# Sequence edits in a minibinder against a NifU N-terminal domain protein

## The target surface and the starting design

The surface covered by the binder was a mostly nonpolar patch on exposed strands, bordered by a polar loop and a lysine. It belongs to the NIF system FeS cluster assembly NifU N-terminal domain-containing protein from Pseudomonadota; proteins of this family serve as scaffolds on which iron-sulfur clusters are built. Structures and binding outcomes alike were computed here, not measured.

Target sequence: MDIKQLYKKTILEHNRNPLNYGASDNYTHKAEGINAICGDQVFIYITIVNKVIMQMSFDGESCAISTASSSIMTQFLTGKTIKQAQSLFNDFCLMMDKNSNIDSVESLGEVNALAGVKNFPARIKSATLCWHTMNAALLGEKTATTE

Starting minibinder, 94 residues: DEDDEDEDEDEDEEEDPMAAALAELARFFQSGNNSESDEKARTALQAIASAASNKEVGEEVLNFVMQQFKRRGLSESARKSLRSVWKNIRRKSQ

Here is the predicted structure of the unmutated complex.
């Protein structure tokens, strides 16, 4: 698998046709994520029924990488339990750590394409913002920033 | 009683029938109108009826599911499935 080619293809597809874009009328959890460095803003809306993520959507003003990451994340996490989503969040953060040699985690499936952003270290926070925002929403927090 | 932590540990990694059924429905709602998946959605609805621990849990889940089907347009097959599932949940008195 050529991670750079997969990364480029994935970003183009999800940025051209982002999945789950738009504010939700019927959410149970919501948070706002702000990347102060580049000015990206994302909102994550989650509908949870009986501990399962039944819908997840995103909105806001963000760059192509943040939009693509949000599209991938919302599609991937729909159908997961809260605990599964939190475990996958931890796996994603491990993969995206610029100091890690981990470019693939089996549990992350399609999300592994985002590891290619590590070739552009300044963009890592653009890819991770929505994931931190999702985690904040699950915890009942109103806002998140990238770390 | 003593099992809040045990229940969380056990249920998280094993096949919870309710969670599995809801996951199937979540994927169905994501995929748009794919008529080939109607049978999977029907099966997931029956599994929800069987897995509901009590009437209130079953009604809460069904109310959400029914709202999702209203947004897509209810097929005759979906209506029949929802009616059957509703009957099964009413029989779960506890």
């Amino acid at each position: 698998m050529d991670i750079k080619q997969l990364y480029k293809k994935t970003i183009l597809e999800h940025n051209r046709n982002p999945l789950n874009y738009g504010a939700s009328d019927n959410y149970t959890h919501k948070a706002e994520g702000i990347n102060a460095i580049c000015g990206d803003q994302v909102f994550i809306y989650i509908t949870i029924v009986n501990k399962v993520i039944m819908q997840m959507s995103f909105d806001g003003e963000s760059c192509a990488i943040s939009t693509a990451s949000s599209s991938i994340m919302t599609q991937f996490l729909t159908g997961k339990t809260i605990k599964q989503a939190q475990s996958l969040f931890n796996d994603f953060c491990l993969m995206m750590d610029k100091n890690s040699n981990i470019d693939s985690v089996e549990s992350l499936g399609e999300v592994n394409a985002l590891a290619g952003v590590k070739n552009f270290p300044a963009r890592i926070k653009s890819a991770t913002l929505c994931w931190h925002t999702m985690n904040a929403a699950l915890l009942g927090e109103k806002t998140a920033t990238t770390e | 009683d003593e099992d809040d932590e045990d229940e969380d540990e056990d249920e998280d990694e094993e096949e919870d029938p309710m969670a599995a059924a809801l996951a199937e429905l979540a994927r169905f709602f994501q995929s748009g109108n794919n008529s080939e998946s109607d049978e999977k959605a029907r099966t997931a609805l029956q599994a929800i009826a069987s897995a509901a621990s009590n009437k209130e849990v079953g009604e809460e889940v069904l109310n959400f599911v029914m709202q999702q089907f209203k947004r897509r347009g209810l097929s005759e097959s979906a209506r029949k499935s929802l009616r059957s599932v509703w009957k099964n949940i009413r029989r779960k008195s506890q």

On the target, V49, V52 and M54 formed the nonpolar centre, with T47 and Q55 beside them on the strands. Q75 lay on a helix, T78 and G79 in a loop, and K83 on another helical stretch.

The starting design met this surface with two helices and an acidic loop. From binder helix 1, L22 packed on V52 and M54, A26 on M54 and A23 on G79, while Q30 hydrogen-bonded to Q75 and T78. From binder helix 3, V61 packed on V49, F64 packed on T47, V49 and M54, and Q68 hydrogen-bonded to Q55. In the binder's loop, D8 formed a salt bridge with K83, and D12 packed on the same lysine.

## 1. L22V

The first edit, L22V, shortened a nonpolar side chain in binder helix 1. Summed up in a word, its predicted effect on binding was worse, and by a large margin. L22 had packed on the target's V52 and M54; with V22, the modelling found no dependable placement for the binder. Valine is smaller than leucine, so it may have filled this nonpolar contact less well. L22 was kept.

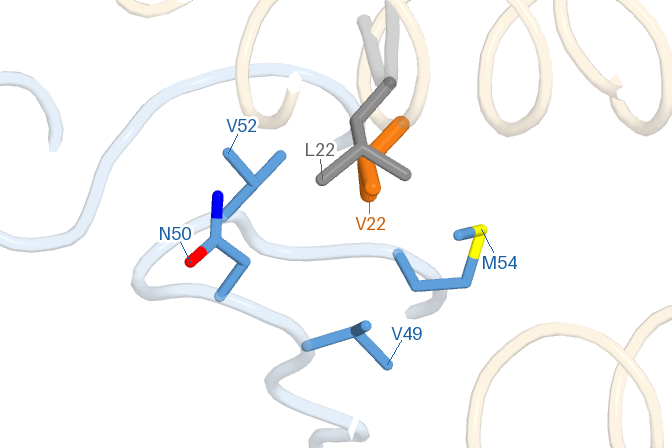
L22V in close-up, with the old side chain in gray, the new one in orange and target residues V49, N50, V52 and M54 in blue. Throughout, dashed lines are the polar contacts of just the one model drawn; the text follows the consensus of the predictions, so the two can differ.

## 2. D8I + L22M + A23D + F64I

The second design combined D8I in the loop, L22M and A23D in helix 1, and F64I in helix 3. Its predicted grip on the target loosened greatly, and no trustworthy complex emerged. The edits touched the D8 salt bridge with K83, the L22 packing on V52 and M54, the A23 contact with G79, and the F64 packing on T47, V49 and M54. Isoleucine cannot pair with a lysine's charge, which may have contributed, but the four effects could not be separated. None was carried forward.

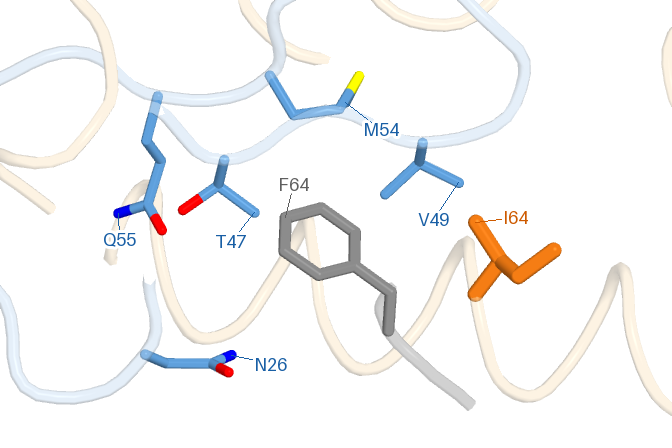
F64I laid onto the earlier design's pose, near target residues N26, T47, V49, M54 and Q55.

## 3. F64W

F64W replaced one aromatic side chain in helix 3 with a larger one. The design showed essentially unchanged predicted binding. W64 packed on the same target residues as F64 had: T47, V49 and M54. Around it, the binder's R71 gained a salt bridge with D25, while V61 lost its packing on V49 and Q68 its hydrogen bond to Q55. These gains and losses may have offset one another. The best design so far still carried F64.

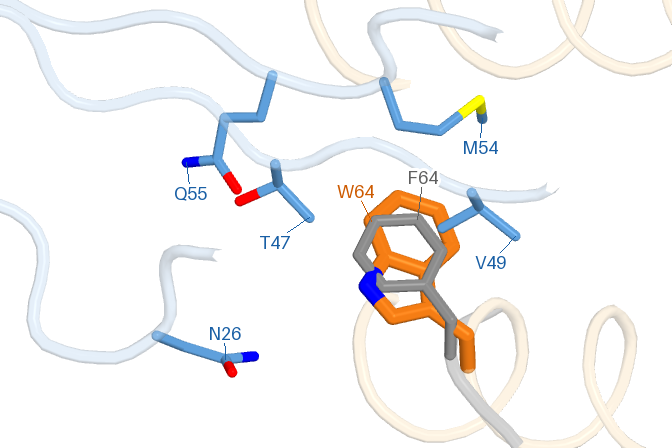
F64W in close-up, with target residues N26, T47, V49, M54 and Q55.

## 4. A26V

A26V enlarged a small side chain in helix 1. Predicted binding to the target dropped sharply. A26 had packed on M54, whereas the V26 design gave no complex that could be relied on. The added bulk may have crowded a place where the helix ran close to the target. A26 was retained.

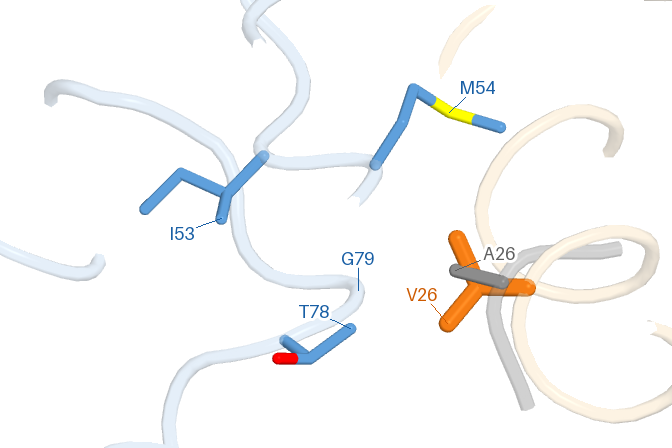
A26V in close-up, with target residues I53, M54, T78 and G79.

## 5. L22A

L22A cut the side chain at position 22 back to a single methyl group. For complex formation with the target, the predicted consequence was a large loss. The leucine's packing on V52 and M54 had no dependable replacement, because the binder's placement itself became uncertain. Alanine offers even less nonpolar surface than valine, so lost packing is again a reasonable inference. L22 stayed.

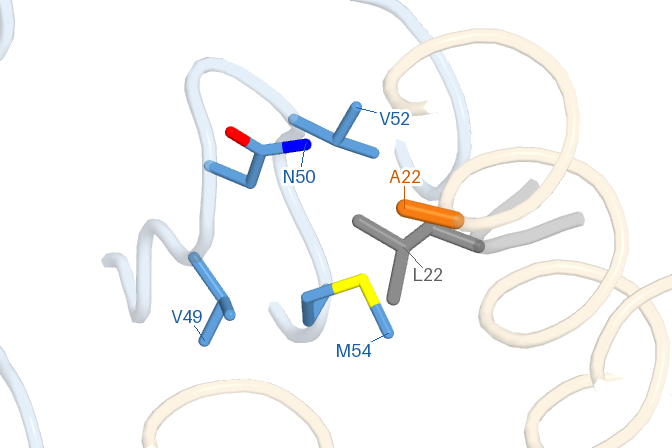
L22A in close-up, with target residues V49, N50, V52 and M54.

## 6. D12Y + M18H + A23S + A26N

This design joined D12Y in the loop to M18H, A23S and A26N in helix 1. It looked like a large step backward in predicted binding. Before the edits, D12 packed on K83, M18 lay at the edge of contact with N50, A23 packed on G79 and A26 on M54. Afterwards, the model could not place the binder with confidence. Asparagine is both larger and more polar than alanine, a possible difficulty against M54, though the combination hid each edit's share. All four were set aside.

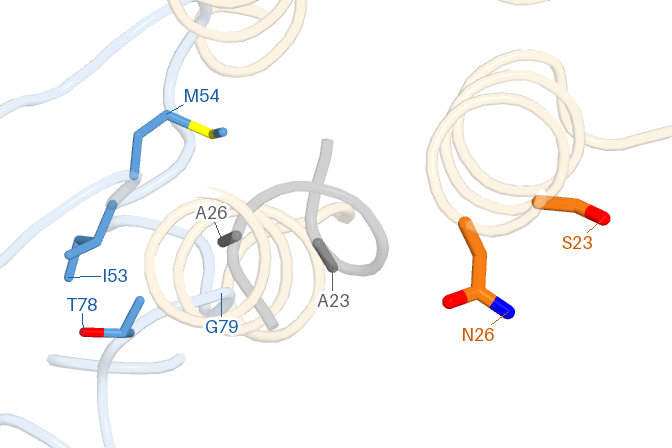
A26N and A23S laid onto the earlier design's pose, near target residues I53, M54, T78 and G79.

## 7. A19T + V61F

The next design paired A19T in helix 1 with V61F in helix 3. In a word, its predicted binding was better than that of the best design so far. A19 had only grazed V52 and T81; T19 packed on V52. F61 kept the contact with V49 that V61 had made, and L25 gained packing on M54. Against this, F64 no longer packed on V49, and Q68 lost its hydrogen bond to Q55. The larger nonpolar surface of phenylalanine may have helped, but the two edits were not tested apart. Both were carried forward.

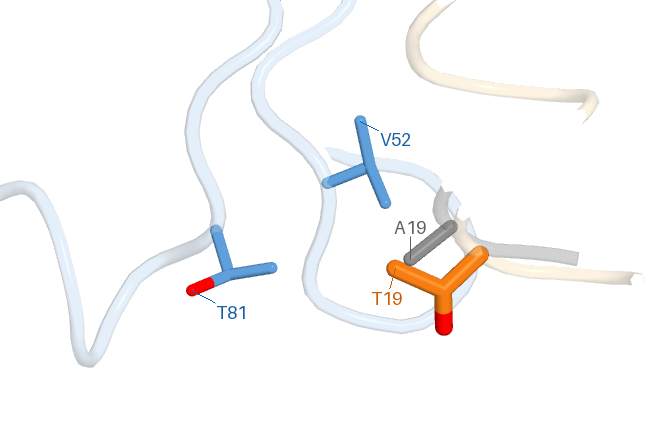
A19T in close-up, with target residues V52 and T81.

## 8. E15D + L22M + E56Y + Q68T

Built on that pair, this design added E15D and E56Y in loops, L22M in helix 1 and Q68T in helix 3. Its predicted grip loosened greatly. L22 had by then packed on V49, V52 and M54, while E56 and Q68 made only slight contact with N50 and Q55, and E15 made none that was steady. No reliable arrangement was predicted after the edits. Methionine is nonpolar but more flexible than leucine, which may have suited the packing less well; the other edits leave that open. None was kept.

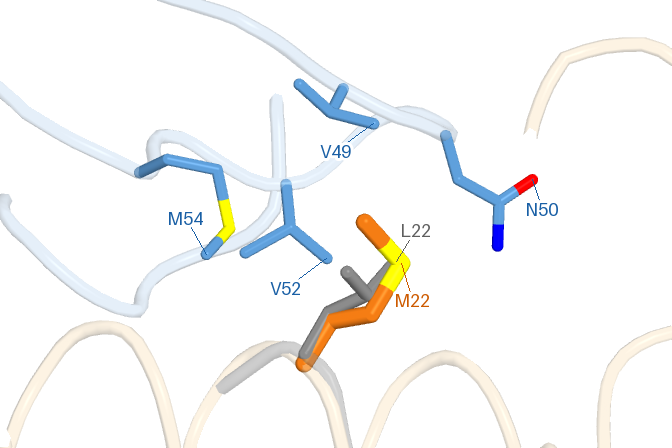
L22M in close-up, with target residues V49, N50, V52 and M54.

## 9. F28A + E39R + A47I + F64W

This design combined F28A in helix 1, E39R and A47I in helix 2, and F64W in helix 3. It showed better predicted binding than the best design so far. Positions 28, 39 and 47 had no steady target contact before or after. F64 had packed on T47, M54 and Q55; W64 packed on N26, T47 and M54. T19 lost its packing on V52. The contacts do not explain the gain, and F64W alone had made little difference in the earlier background. All four edits were carried forward together.

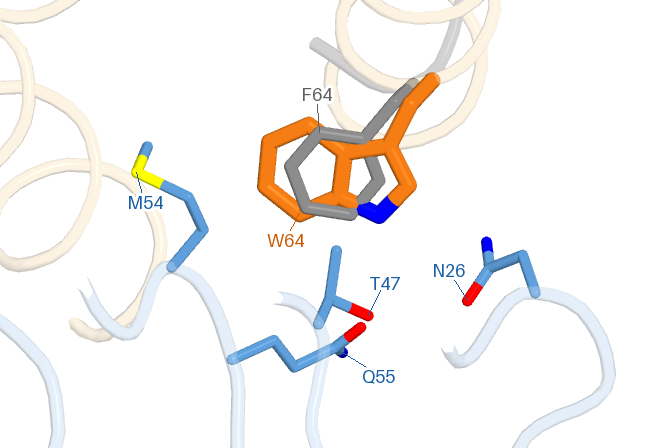
F64W in close-up, with target residues N26, T47, M54 and Q55.

## 10. M18F + L22M + A26L + E56K

Three helix 1 edits, M18F, L22M and A26L, were joined here by E56K in a loop. Predicted binding to the target dropped sharply. The residues replaced were M18, at the edge of N50; L22, packed on V49, V52 and M54; A26, packed on M54; and E56, now packed on N50. The edited binder had no settled position on the target. Leucine at 26 may have been too bulky, as valine had seemed to be, but the group does not isolate it. The earlier residues remained.

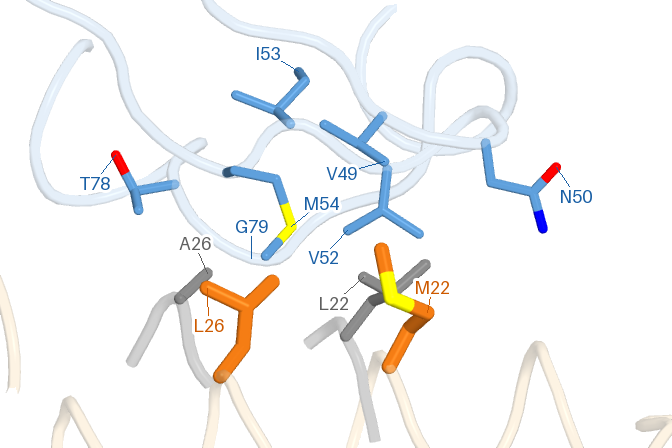
L22M and A26L in close-up, with target residues V49, N50, V52, I53, M54, T78 and G79.

## 11. R27H

R27H exchanged a long, charged side chain in helix 1 for a shorter ring. For complex formation, the predicted consequence was no real difference. R27 had brushed against T78 and G79; H27 packed on G79 and hydrogen-bonded to the backbone of T78. The contacts looked firmer, yet the prediction did not improve, and they do not show why. R27 was kept.

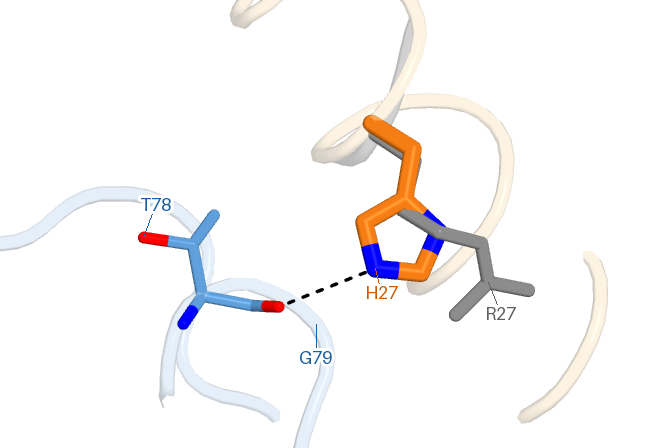
R27H in close-up, with target residues T78 and G79.

## 12. D16A + E56K

D16A and E56K both altered acidic residues in the binder's loops. The design looked like a large step backward in predicted binding. Position 16 had no steady target contact in either form, but E56 had packed on N50 and K56 did not. The whole binder also shifted: T19 regained packing on V52, while Q67 lost a hydrogen bond to N26. Reversing the charge at 56 may have disturbed the arrangement, although D16A could have contributed. Neither edit was retained.

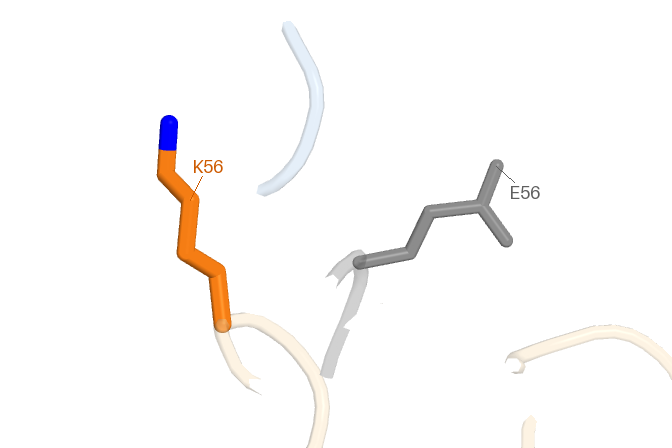
E56K, with the old binder laid onto the new pose and no target residue close enough to be drawn.

## 13. A26V + Q67S + Q68N + R71H

This design placed A26V in helix 1 beside Q67S, Q68N and R71H in helix 3. In a word, predicted binding was worse, again by a large margin. V26 touched more of the target than A26 had, packing on T78 and G79 as well as M54. S67 kept the hydrogen bond to N26, but H71 lost the slight contacts of R71 with N26 and Q55. Elsewhere, A23 lost G79 and L25 lost M54, while T19 gained contacts with N50 and V52. Crowding by valine could account for part of this, though not separably. The best design so far was unchanged.

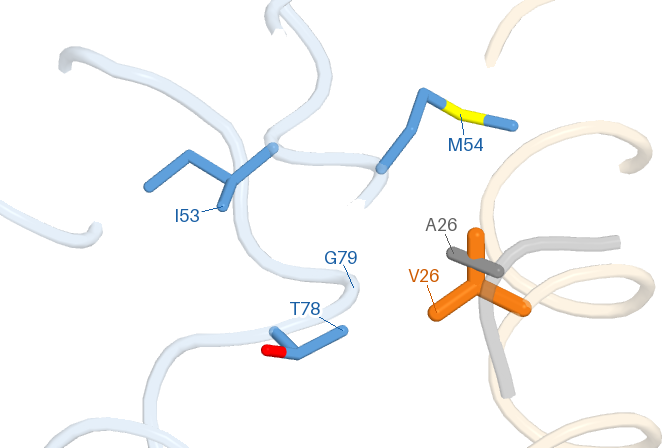
A26V in close-up, with target residues I53, M54, T78 and G79.

## 14. D8S + L22I + R27Q + E56Q

D8S and E56Q in loops were combined with L22I and R27Q in helix 1. The predicted grip on the target loosened greatly. I22 packed on N50, V52 and M54, giving up the leucine's contact with V49. E56's packing on N50 disappeared, as did Q67's hydrogen bond to N26, and W64 exchanged T47 for Q55. Position 27 still made only light contact, and D8 had already lost its steady hold on K83. Isoleucine matches leucine in size but branches differently, which may have altered the fit; the group leaves this unproven. None was adopted.

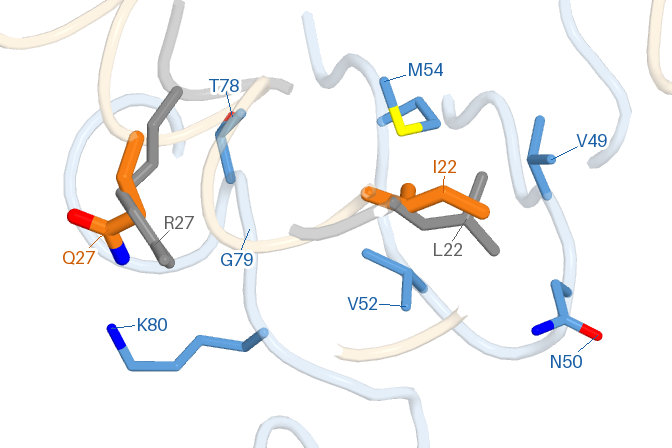
L22I and R27Q in close-up, with target residues V49, N50, V52, M54, T78, G79 and K80.

## 15. M18L

M18L exchanged one nonpolar side chain for another in helix 1. The design showed better predicted binding than the best design so far. Both M18 and L18 merely skimmed N50, so the contacts do not explain the improvement. Leucine is less flexible than methionine, which may have helped. L18 was carried forward.

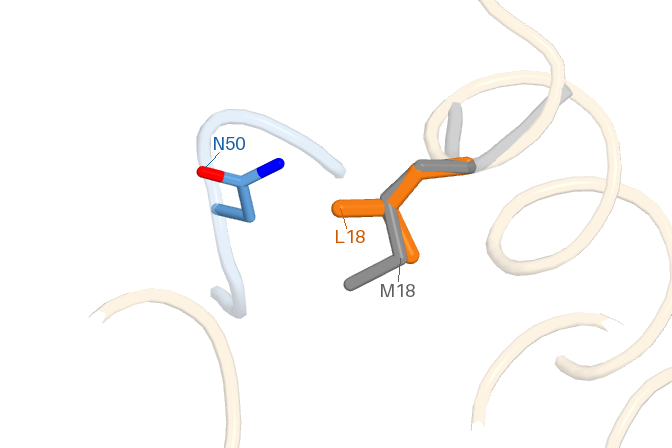
M18L in close-up, with target residue N50.

## 16. E7M + E13A + S77K + R91K

This design combined E7M and E13A in the loop with S77K and R91K in helix 4. Predicted binding stayed about level. E13 had packed on and hydrogen-bonded to T81, and A13 did neither; the other three positions had no steady target contact before or after. The T81 contact may have contributed little, unless another edit compensated for its loss. The four edits were not carried forward.

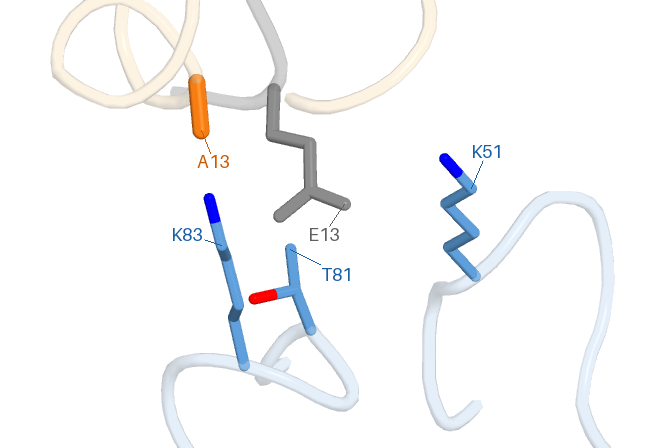
E13A in close-up, with target residues K51, T81 and K83.

## The final design and what this target wants

The best design overall was the one reached with M18L, which also carried A19T, V61F, F28A, E39R, A47I and F64W. Its predicted binding was far better than that of the starting design, and its modelled interface was confident.

Final sequence: DEDDEDEDEDEDEEEDPLTAALAELARAFQSGNNSESDRKARTALQIIASAASNKEVGEEFLNWVMQQFKRRGLSESARKSLRSVWKNIRRKSQ

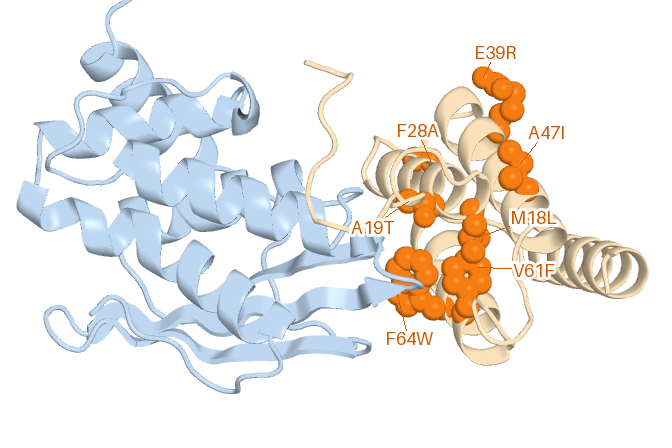
The whole final complex, with the target in pale blue, the binder in pale orange and the side chains that differ from the start as orange spheres.

The predictions favor a nonpolar core facing V49, V52 and M54. Leucine at 22 is the clearest requirement: valine and alanine each brought a large predicted loss alone, while methionine and isoleucine failed only in mixed company. Position 26 favors alanine. Valine there was unfavorable by itself, and the groups containing asparagine or leucine also did poorly. A small residue at 23, against G79, is a sensible default, although its replacements were never isolated.

From helix 3, aromatic residues at 61 and 64 suit V49 and the T47–M54 region. Support for F61 comes from a paired edit, and W64 was neutral alone but part of a favorable group. Leucine at 18 is favored by a single edit, despite its slight contact.

At the edges, Q30 offers polar contacts to Q75 and T78, but was never varied. An acidic residue suits K83; in the final model E11 fills that role, and R71 pairs with D25. Keeping E56 near N50 is prudent, since every group that replaced it fared much worse, though none proved it responsible. The contact between E13 and T81 appears less critical.

Above all, the predictions advise against trimming L22 or adding bulk at A26, and against assuming that more contacts mean better binding.